The target is an alphaproteobacterial protein containing an RNA polymerase alpha subunit C-terminal domain. Its site is a mostly helical surface near the end of the chain, and the binder is a nanobody. All structures and binding outcomes described here come from computer prediction, not from experiment.

Target sequence: MQPCDKEKTAQFDYSRLGKSFSVLSKPAQRALINNGIFTTSDLAKWTRADLAKLHGIGPSAFPKLDGILGADGLAFKR

Starting nanobody: EVQLLESGGGLVQAGDSLRLSCAASGRTDSLVNMGWFRQAPGKEREFVAAILIFLGNTYYADSVKGRFTISRDNAKNTVYLQMNSLKPEDTAIYYCAAARRFTIRRYSLESSYDYWGQGTQVTVSS

Modelled complex:
């Protein structure tokens, strides 16, 4: 259950995310959208530490995010 | 603390097929990439194939393209190497490798991999 998730019906346009982001959980995808992250270039502007602070971004997301960035030749900001 | 265990090696005739398996155990949820390397007698260990665990993208050495297929079992932490049309020059010890990072420019380098299996022998006789 997601007791601390948004109570209102969430209306997210997941198509705004690059296709590879579909491997992430829905909460993680929403966290990215809510913070203006739609592409791997957007994602690469964030440090791993700052991204980890976002609600919806748990430890299991990082291997997926690392793969997404690495496949495009990018990495999290240092 | 990732352990990799290869299986499926053996002695076959040229033209035969074999399927290698690599089972990963331990703290596997940090893994991003798994792959295969091989080392023939008297040669350096060379890249064979790699797969992004979650995205499913695959990468192959030119020498095996069209003959070998890397895949994964979504329900298990297991990666497979289907080797078709085997040739004597495919004779080698095949090593499974796994990494916590992936970069498109370095996936074929041994130094990109954090964990290694013990290897399984594949021998292809003419």

Both chains are numbered sequentially, with no antibody numbering scheme. Substitutions are always in the nanobody, and each variant is built from and compared with the current lead, at first the starting design. The nanobody approaches the site with its three binding loops, and Arg101 in CDR3 begins in a salt bridge with the target's Asp66.

The first variant changes all three loops. Leu55 in CDR2 rests against the target's Val23 and Ile68, and Phe102 in CDR3 against its Gly70 and Ala71. Asp29 only grazes the target's Pro63, as Leu52 does its Gly67 and Ala71. What is the likely effect of D29S/L52N/L55A/F102P?

Prediction: Likely a large loss in binding, with no reliable bound arrangement. Three hydrophobic side chains shrink or turn polar, which may strip away too much packing, but no single substitution can be blamed. The starting design remains the lead.

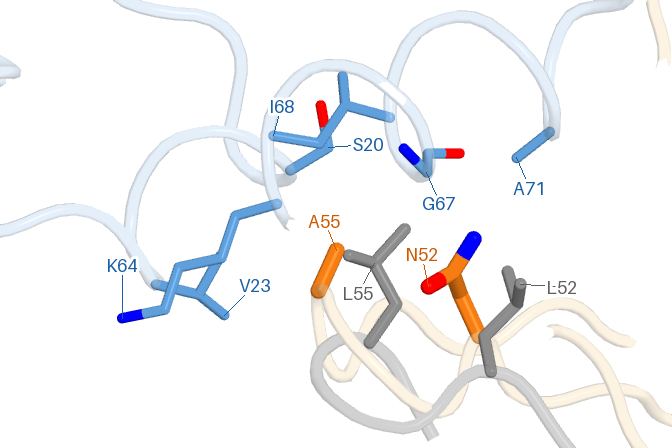
L55A and L52N near the target's Val23, Gly67, Ile68 and Ala71, with old side chains in gray, new ones in orange and target residues in blue. Only one of the repeated predictions is pictured each time, with dashes for its possible hydrogen bonds; the discussion ignores those that don't recur across predictions.

The nanobody's Ile104, in CDR3, shares a backbone-to-backbone hydrogen bond with the target's Gly70. Might I104G make the nanobody a weaker binder?

Prediction: Yes, a much weaker one, and it is not placed convincingly on the target. Glycine has the backbone atoms needed for that bond, so the likely trouble is its flexibility, which could let the loop wander out of position.

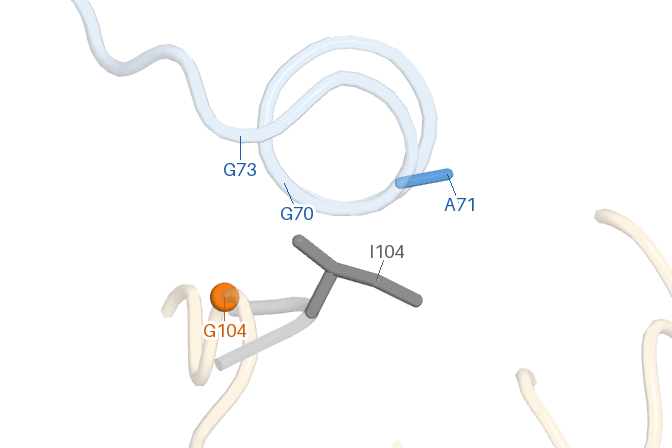
I104G overlaid on the earlier design's pose, beside the target's Gly70, Ala71 and Gly73.

In the lead, Val32 of CDR1 lies against the target's Pro63, and Leu55 against its Val23 and Ile68. Arg100 brushes the target's Asp66, and Ile104 holds the backbone bond to Gly70. Does the nanobody bind better with V32A/L55Q/R100E/I104P?

Prediction: Yes, better. Ala32 keeps the contact with Pro63, and Glu100 still only brushes Asp66. Gln55 leaves its predecessor's hydrophobic partners, hydrogen-bonding to the backbone of the target's Lys64 and lying against Gly67 and Ala71. Pro104 trades the backbone bond for packing against the target's Gly73 and Leu74.

Unchanged nanobody residues adjust too. Leu52 and Asn57 now pack against the target's Ala71, while Phe102 loses that contact. Arg101 gives up Asp66, salt bridge included, and lies against the target's Arg48 despite their like charges. A stiffer CDR3 and a new polar anchor in CDR2 could explain the gain, though the credit cannot be divided. All four substitutions enter the new lead.

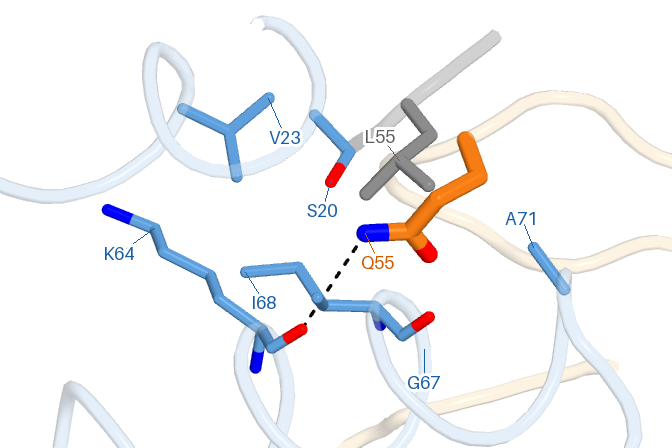
L55Q among the target's Val23, Lys64, Gly67, Ile68 and Ala71.

The nanobody's Glu100 sits at the margin of the interface, only just reaching the target's Asp66. Does binding survive E100I intact?

Prediction: No, it weakens. Ile100 has the same faint contact, so the contacts do not explain the loss. Glutamate may help by offsetting the positive charge of this arginine-rich loop, and it stays in the lead.

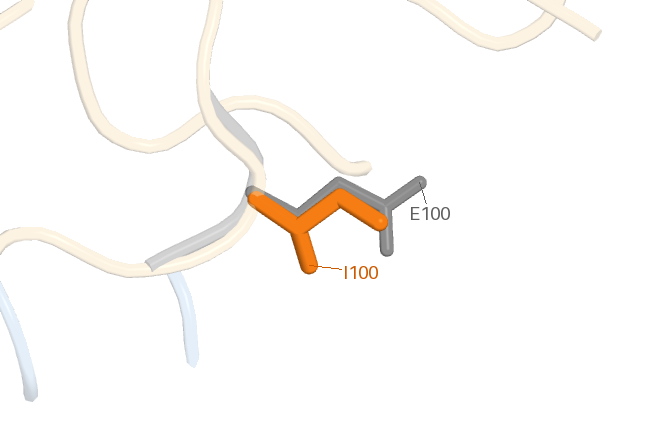
E100I, with no target residue near enough to be drawn.

Phe54 in the nanobody's CDR2 lies against the target's Pro63 and Lys64. Up, down or flat: how does F54Y affect binding?

Prediction: Up. Tyr54 packs against the same two residues, and no new hydrogen bond appears to account for the gain. Plausibly the ring preserves the fit against proline, while the hydroxyl suits a partly exposed spot beside a lysine. Tyr54 is carried forward in the new lead.

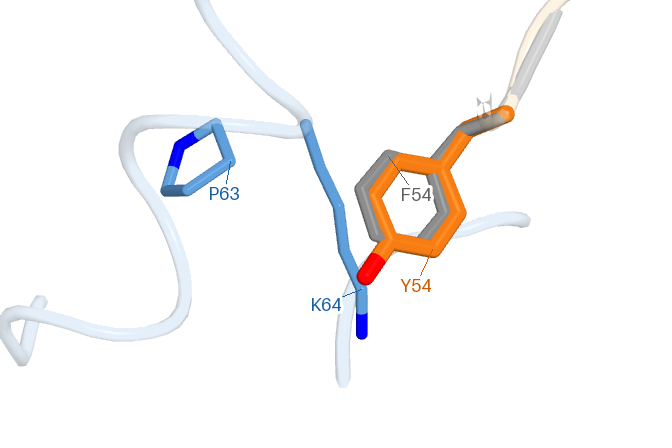
F54Y beside the target's Pro63 and Lys64.

The nanobody's Pro104 rests on the target's loop residues Gly73 and Leu74. Is the effect of P104G on affinity enhancing, neutral or detrimental?

Prediction: Strongly detrimental, leaving no dependable model of the complex. Glycine removes both the ring's packing surface and its restraint on the backbone. It has now fared badly in place of both isoleucine and proline, suggesting that this position needs a side chain that limits the loop's motion.

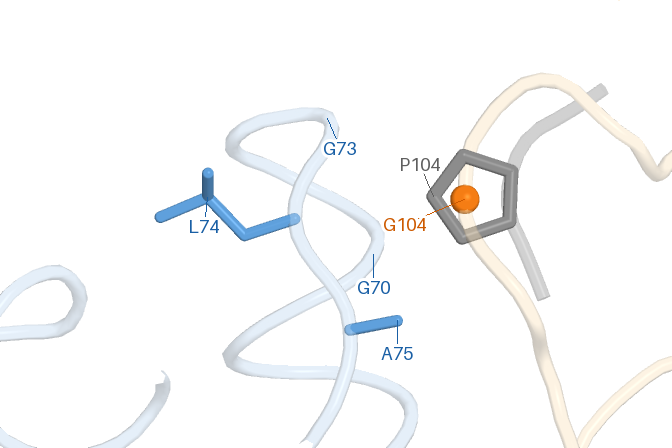
P104G near the target's Gly70, Gly73, Leu74 and Ala75.

In the current lead, Phe102 hydrogen-bonds through its backbone to the target's Asp66 and packs against Gly70. What is the likely effect of F102L?

Prediction: Likely a large loss in binding, with no well-defined docking position. A glycine in a helix leaves a flat patch of exposed backbone, which an aromatic ring can cover well. Branched leucine probably cannot match that fit, although it is also hydrophobic.

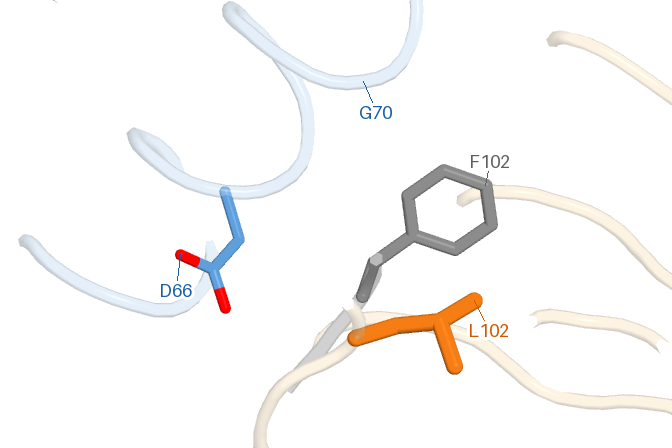
F102L laid onto the earlier design's pose, next to the target's Asp66 and Gly70.

The lead still has Phe102 against the target's Asp66 and Gly70. Would F102M, with its long, flexible side chain, make the nanobody a weaker binder?

Prediction: Yes, far weaker, again without a trustworthy placement. Methionine can mold itself to many surfaces, yet it does not stand in for the ring here. Together with the leucine result, this suggests that shape matters at position 102, beyond hydrophobicity alone.

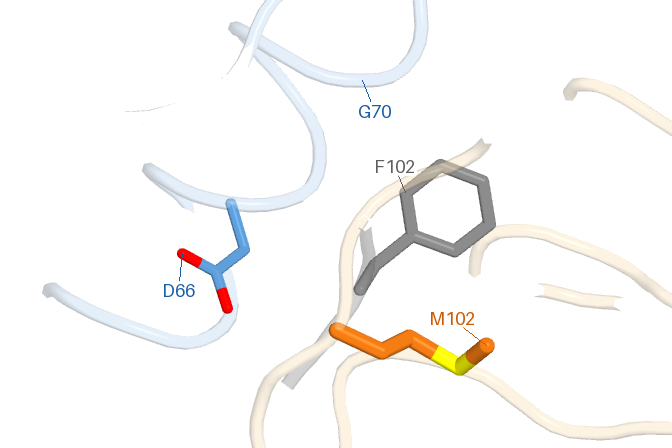
F102M superimposed on the earlier design's pose, with the target's Asp66 and Gly70.

The lead's Ala32 contacts the target's Pro63, and Leu52 its Ala71. Arg101 lies against the target's Arg48, and Phe102 meets Asp66 and Gly70. Does the nanobody bind better with A32L/L52N/R101A/F102W?

Prediction: No, much worse, and no credible complex forms. Leucine and tryptophan may crowd close-fitting positions, while asparagine and alanine may give up useful packing. With four changes at once, the variant does not show whether removing the like-charge pair of arginines would help on its own.

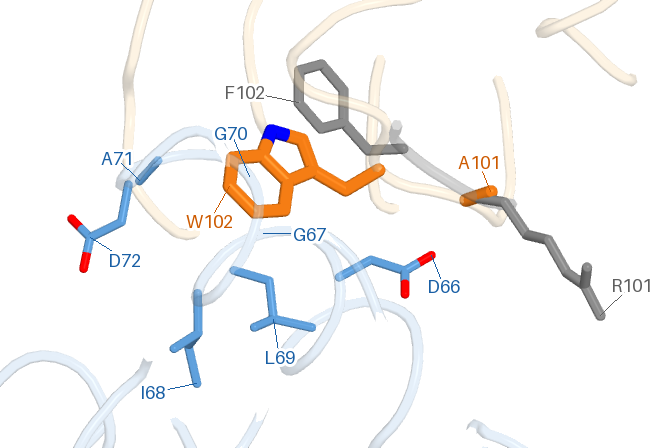
F102W and R101A placed on the earlier design's pose, along the target's Asp66 to Asp72.

Ala32 and Tyr54 of the nanobody both lean on the target's Pro63, with Tyr54 also reaching Lys64. Leu52 contacts the target's Ala71, and Thr103 skims its Ala75. Does binding survive A32M/L52A/Y54F/T103F intact?

Prediction: No, it weakens sharply, and the nanobody's position becomes uncertain. Y54F undoes an earlier gain, but earlier leads docked with phenylalanine there, so the other substitutions probably contribute. Extra bulk at 32 or 103 and lost packing at 52 are all candidates.

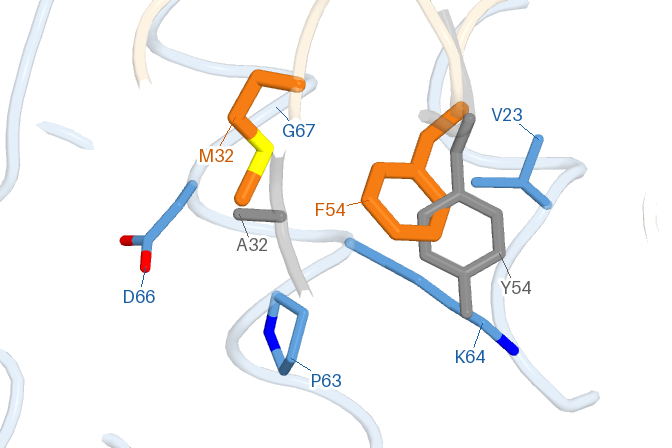
Y54F and A32M near the target's Pro63, Lys64, Asp66 and Gly67.

Leu31 in the nanobody's CDR1 makes only glancing contact with the target's Pro63. Up, down or flat: how does L31K affect binding?

Prediction: Down, by a wide margin, with no reliable bound arrangement. So faint a contact does not explain this. Leucine may support the shape of CDR1, or an added positive charge may be unwelcome in the neighborhood of the target's Lys64.

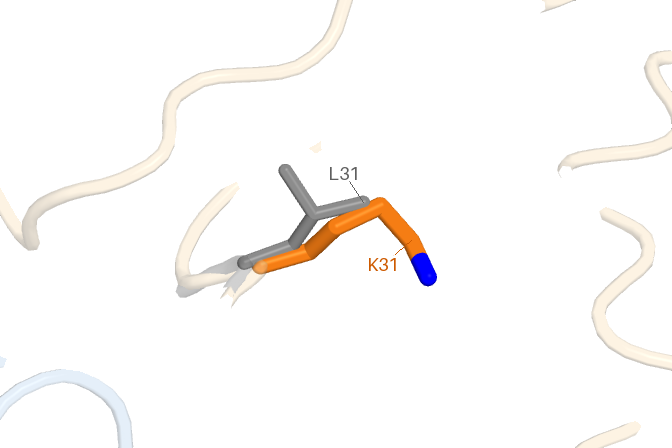
L31K overlaid on the earlier design's pose, with no target residue close enough to appear.

Next door, the nanobody's Ala32 presses its methyl group against the target's Pro63. Is A32K enhancing, neutral or detrimental to affinity?

Prediction: Severely detrimental, and the nanobody finds no convincing seat. A long, charged side chain probably fits poorly in this close, nonpolar contact. That reading agrees with alanine and valine both being accommodated, and with leucine and methionine appearing only in variants that fare badly.

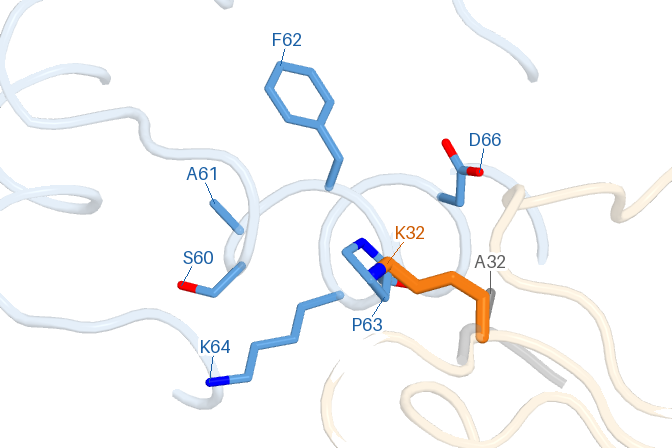
A32K laid onto the earlier design's pose, near the target's Phe62, Pro63, Lys64 and Asp66.

Thr103 in the nanobody's CDR3 is at the very edge of contact with the target's Ala75. What is the likely effect of T103D?

Prediction: Likely a gain in binding. Asp103 has no persistent contact with the target, so the benefit appears indirect. Aspartate may steady the loop's turn or, as proposed for Glu100, balance the nearby arginines. This variant becomes the current lead.

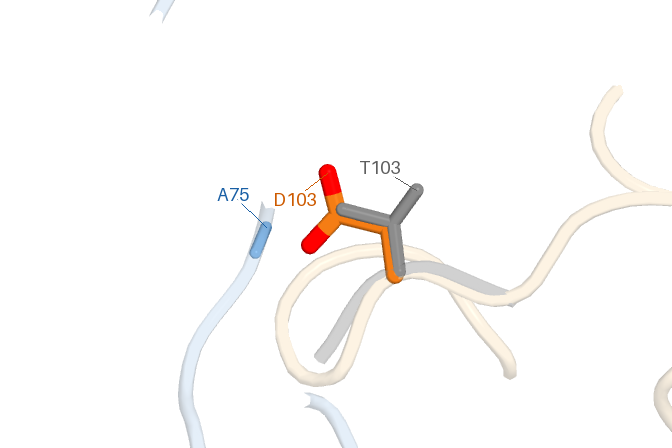
T103D beside the target's Ala75.

In this lead, Pro104 nestles against the target's Gly70, Gly73 and Leu74. Might P104R make the nanobody a weaker binder?

Prediction: Yes, much weaker, with no dependable docking position. Arginine is long, mobile and charged, probably a poor match for a shallow patch of glycines and leucine. Isoleucine and proline, the residues that have been accommodated here, are both nonpolar and conformationally restricted.

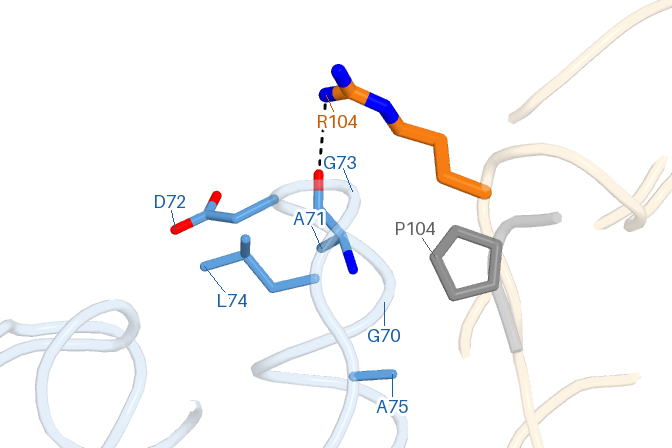
P104R near the target's Gly70, Gly73, Leu74 and Ala75.

The lead's Leu52 packs against the target's Gly67 and Ala71, while Tyr59 lightly touches Gly70 and Ala71. Phe102 meets the target's Asp66 and Gly70, and Pro104 its Gly70, Gly73 and Leu74. Does the nanobody bind better with L52P/Y59F/F102T/P104A?

Prediction: No, far worse, and no credible complex emerges. The variant removes two CDR3 residues already shown to be sensitive, and proline could distort CDR2. Any of these might be enough, so little can be learned about the conservative Y59F.

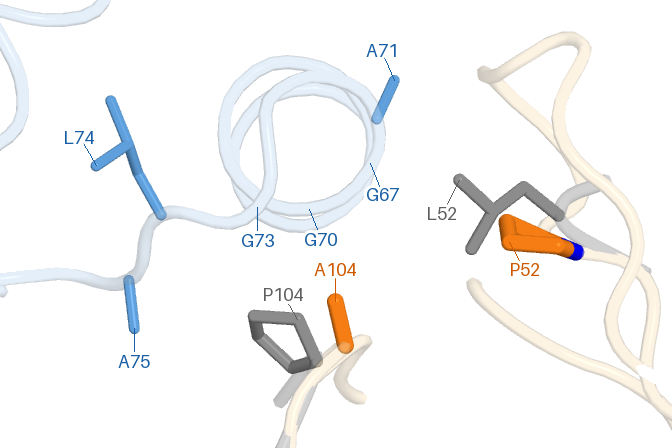
P104A and L52P superimposed on the earlier design's pose, near the target's Gly67, Gly70, Ala71, Gly73 and Leu74.

The nanobody's Ala32 rests on the target's Pro63, and Tyr54 on Pro63 and Lys64. Asn57 contacts the target's Ala71, and Tyr59 grazes Gly70 and Ala71. Does binding survive A32I/Y54D/N57S/Y59L intact?

Prediction: No, it weakens greatly, with no well-defined placement. Aspartate might in principle pair with Lys64, but it sacrifices the ring that covers Pro63, and isoleucine may crowd the same spot. These are possibilities only, since none of the four substitutions is tested alone.

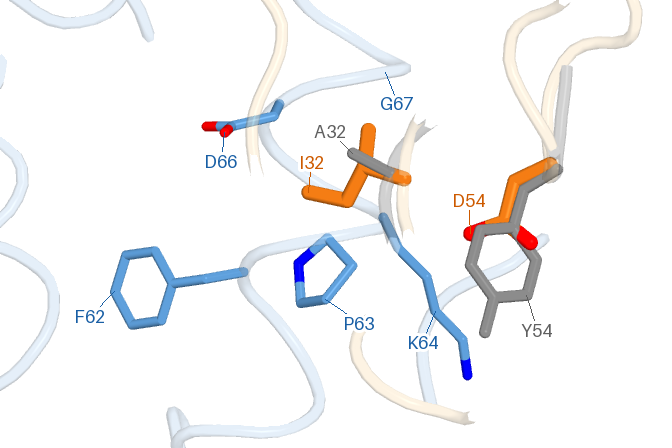
Y54D and A32I placed on the earlier design's pose, near the target's Pro63, Lys64, Asp66 and Gly67.

The best design overall is therefore the lead obtained with T103D, which differs from the start by V32A/F54Y/L55Q/R100E/T103D/I104P. It is predicted to bind far better than the starting nanobody, and its interface is modelled with confidence.

Final nanobody: EVQLLESGGGLVQAGDSLRLSCAASGRTDSLANMGWFRQAPGKEREFVAAILIYQGNTYYADSVKGRFTISRDNAKNTVYLQMNSLKPEDTAIYYCAAAERFDPRRYSLESSYDYWGQGTQVTVSS

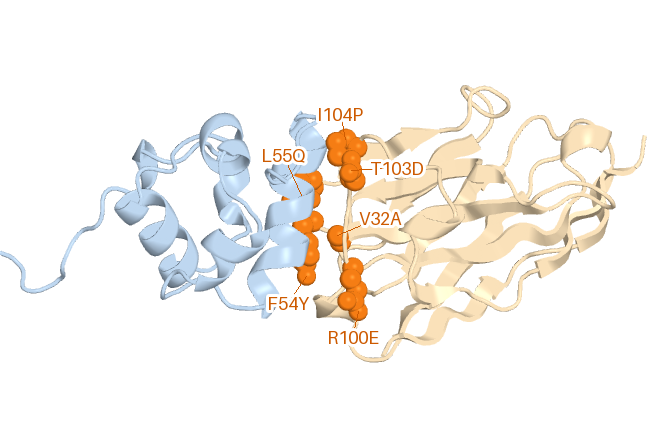
The whole final complex, with the target in pale blue, the nanobody in pale orange and the side chains that differ from the start as orange spheres.

The predictions favor a binder that fits closely along the target's helix from Pro63 to Ala71 and onto the loop at Gly73 and Leu74. At the Pro63 end, they favor a small nonpolar residue at nanobody position 32 and an aromatic ring at 54, with tyrosine ahead of phenylalanine. In the middle, the best model has Gln55 hydrogen-bonded to the target's Lys64 backbone, with Leu52, Gln55 and Asn57 covering Ala71, though their individual contributions are untested. At the far end, the predictions favor phenylalanine at 102 over the target's Gly70, and a compact, rigid proline at 104 against Gly70, Gly73 and Leu74.

At the fringe, acidic residues at nanobody positions 100 and 103 are favored despite little or no direct contact, and the starting salt bridge to the target's Asp66 appears dispensable. The predictions argue against lysine at 31 or 32, isoleucine at 100, leucine or methionine in place of the ring at 102, and glycine or arginine at 104.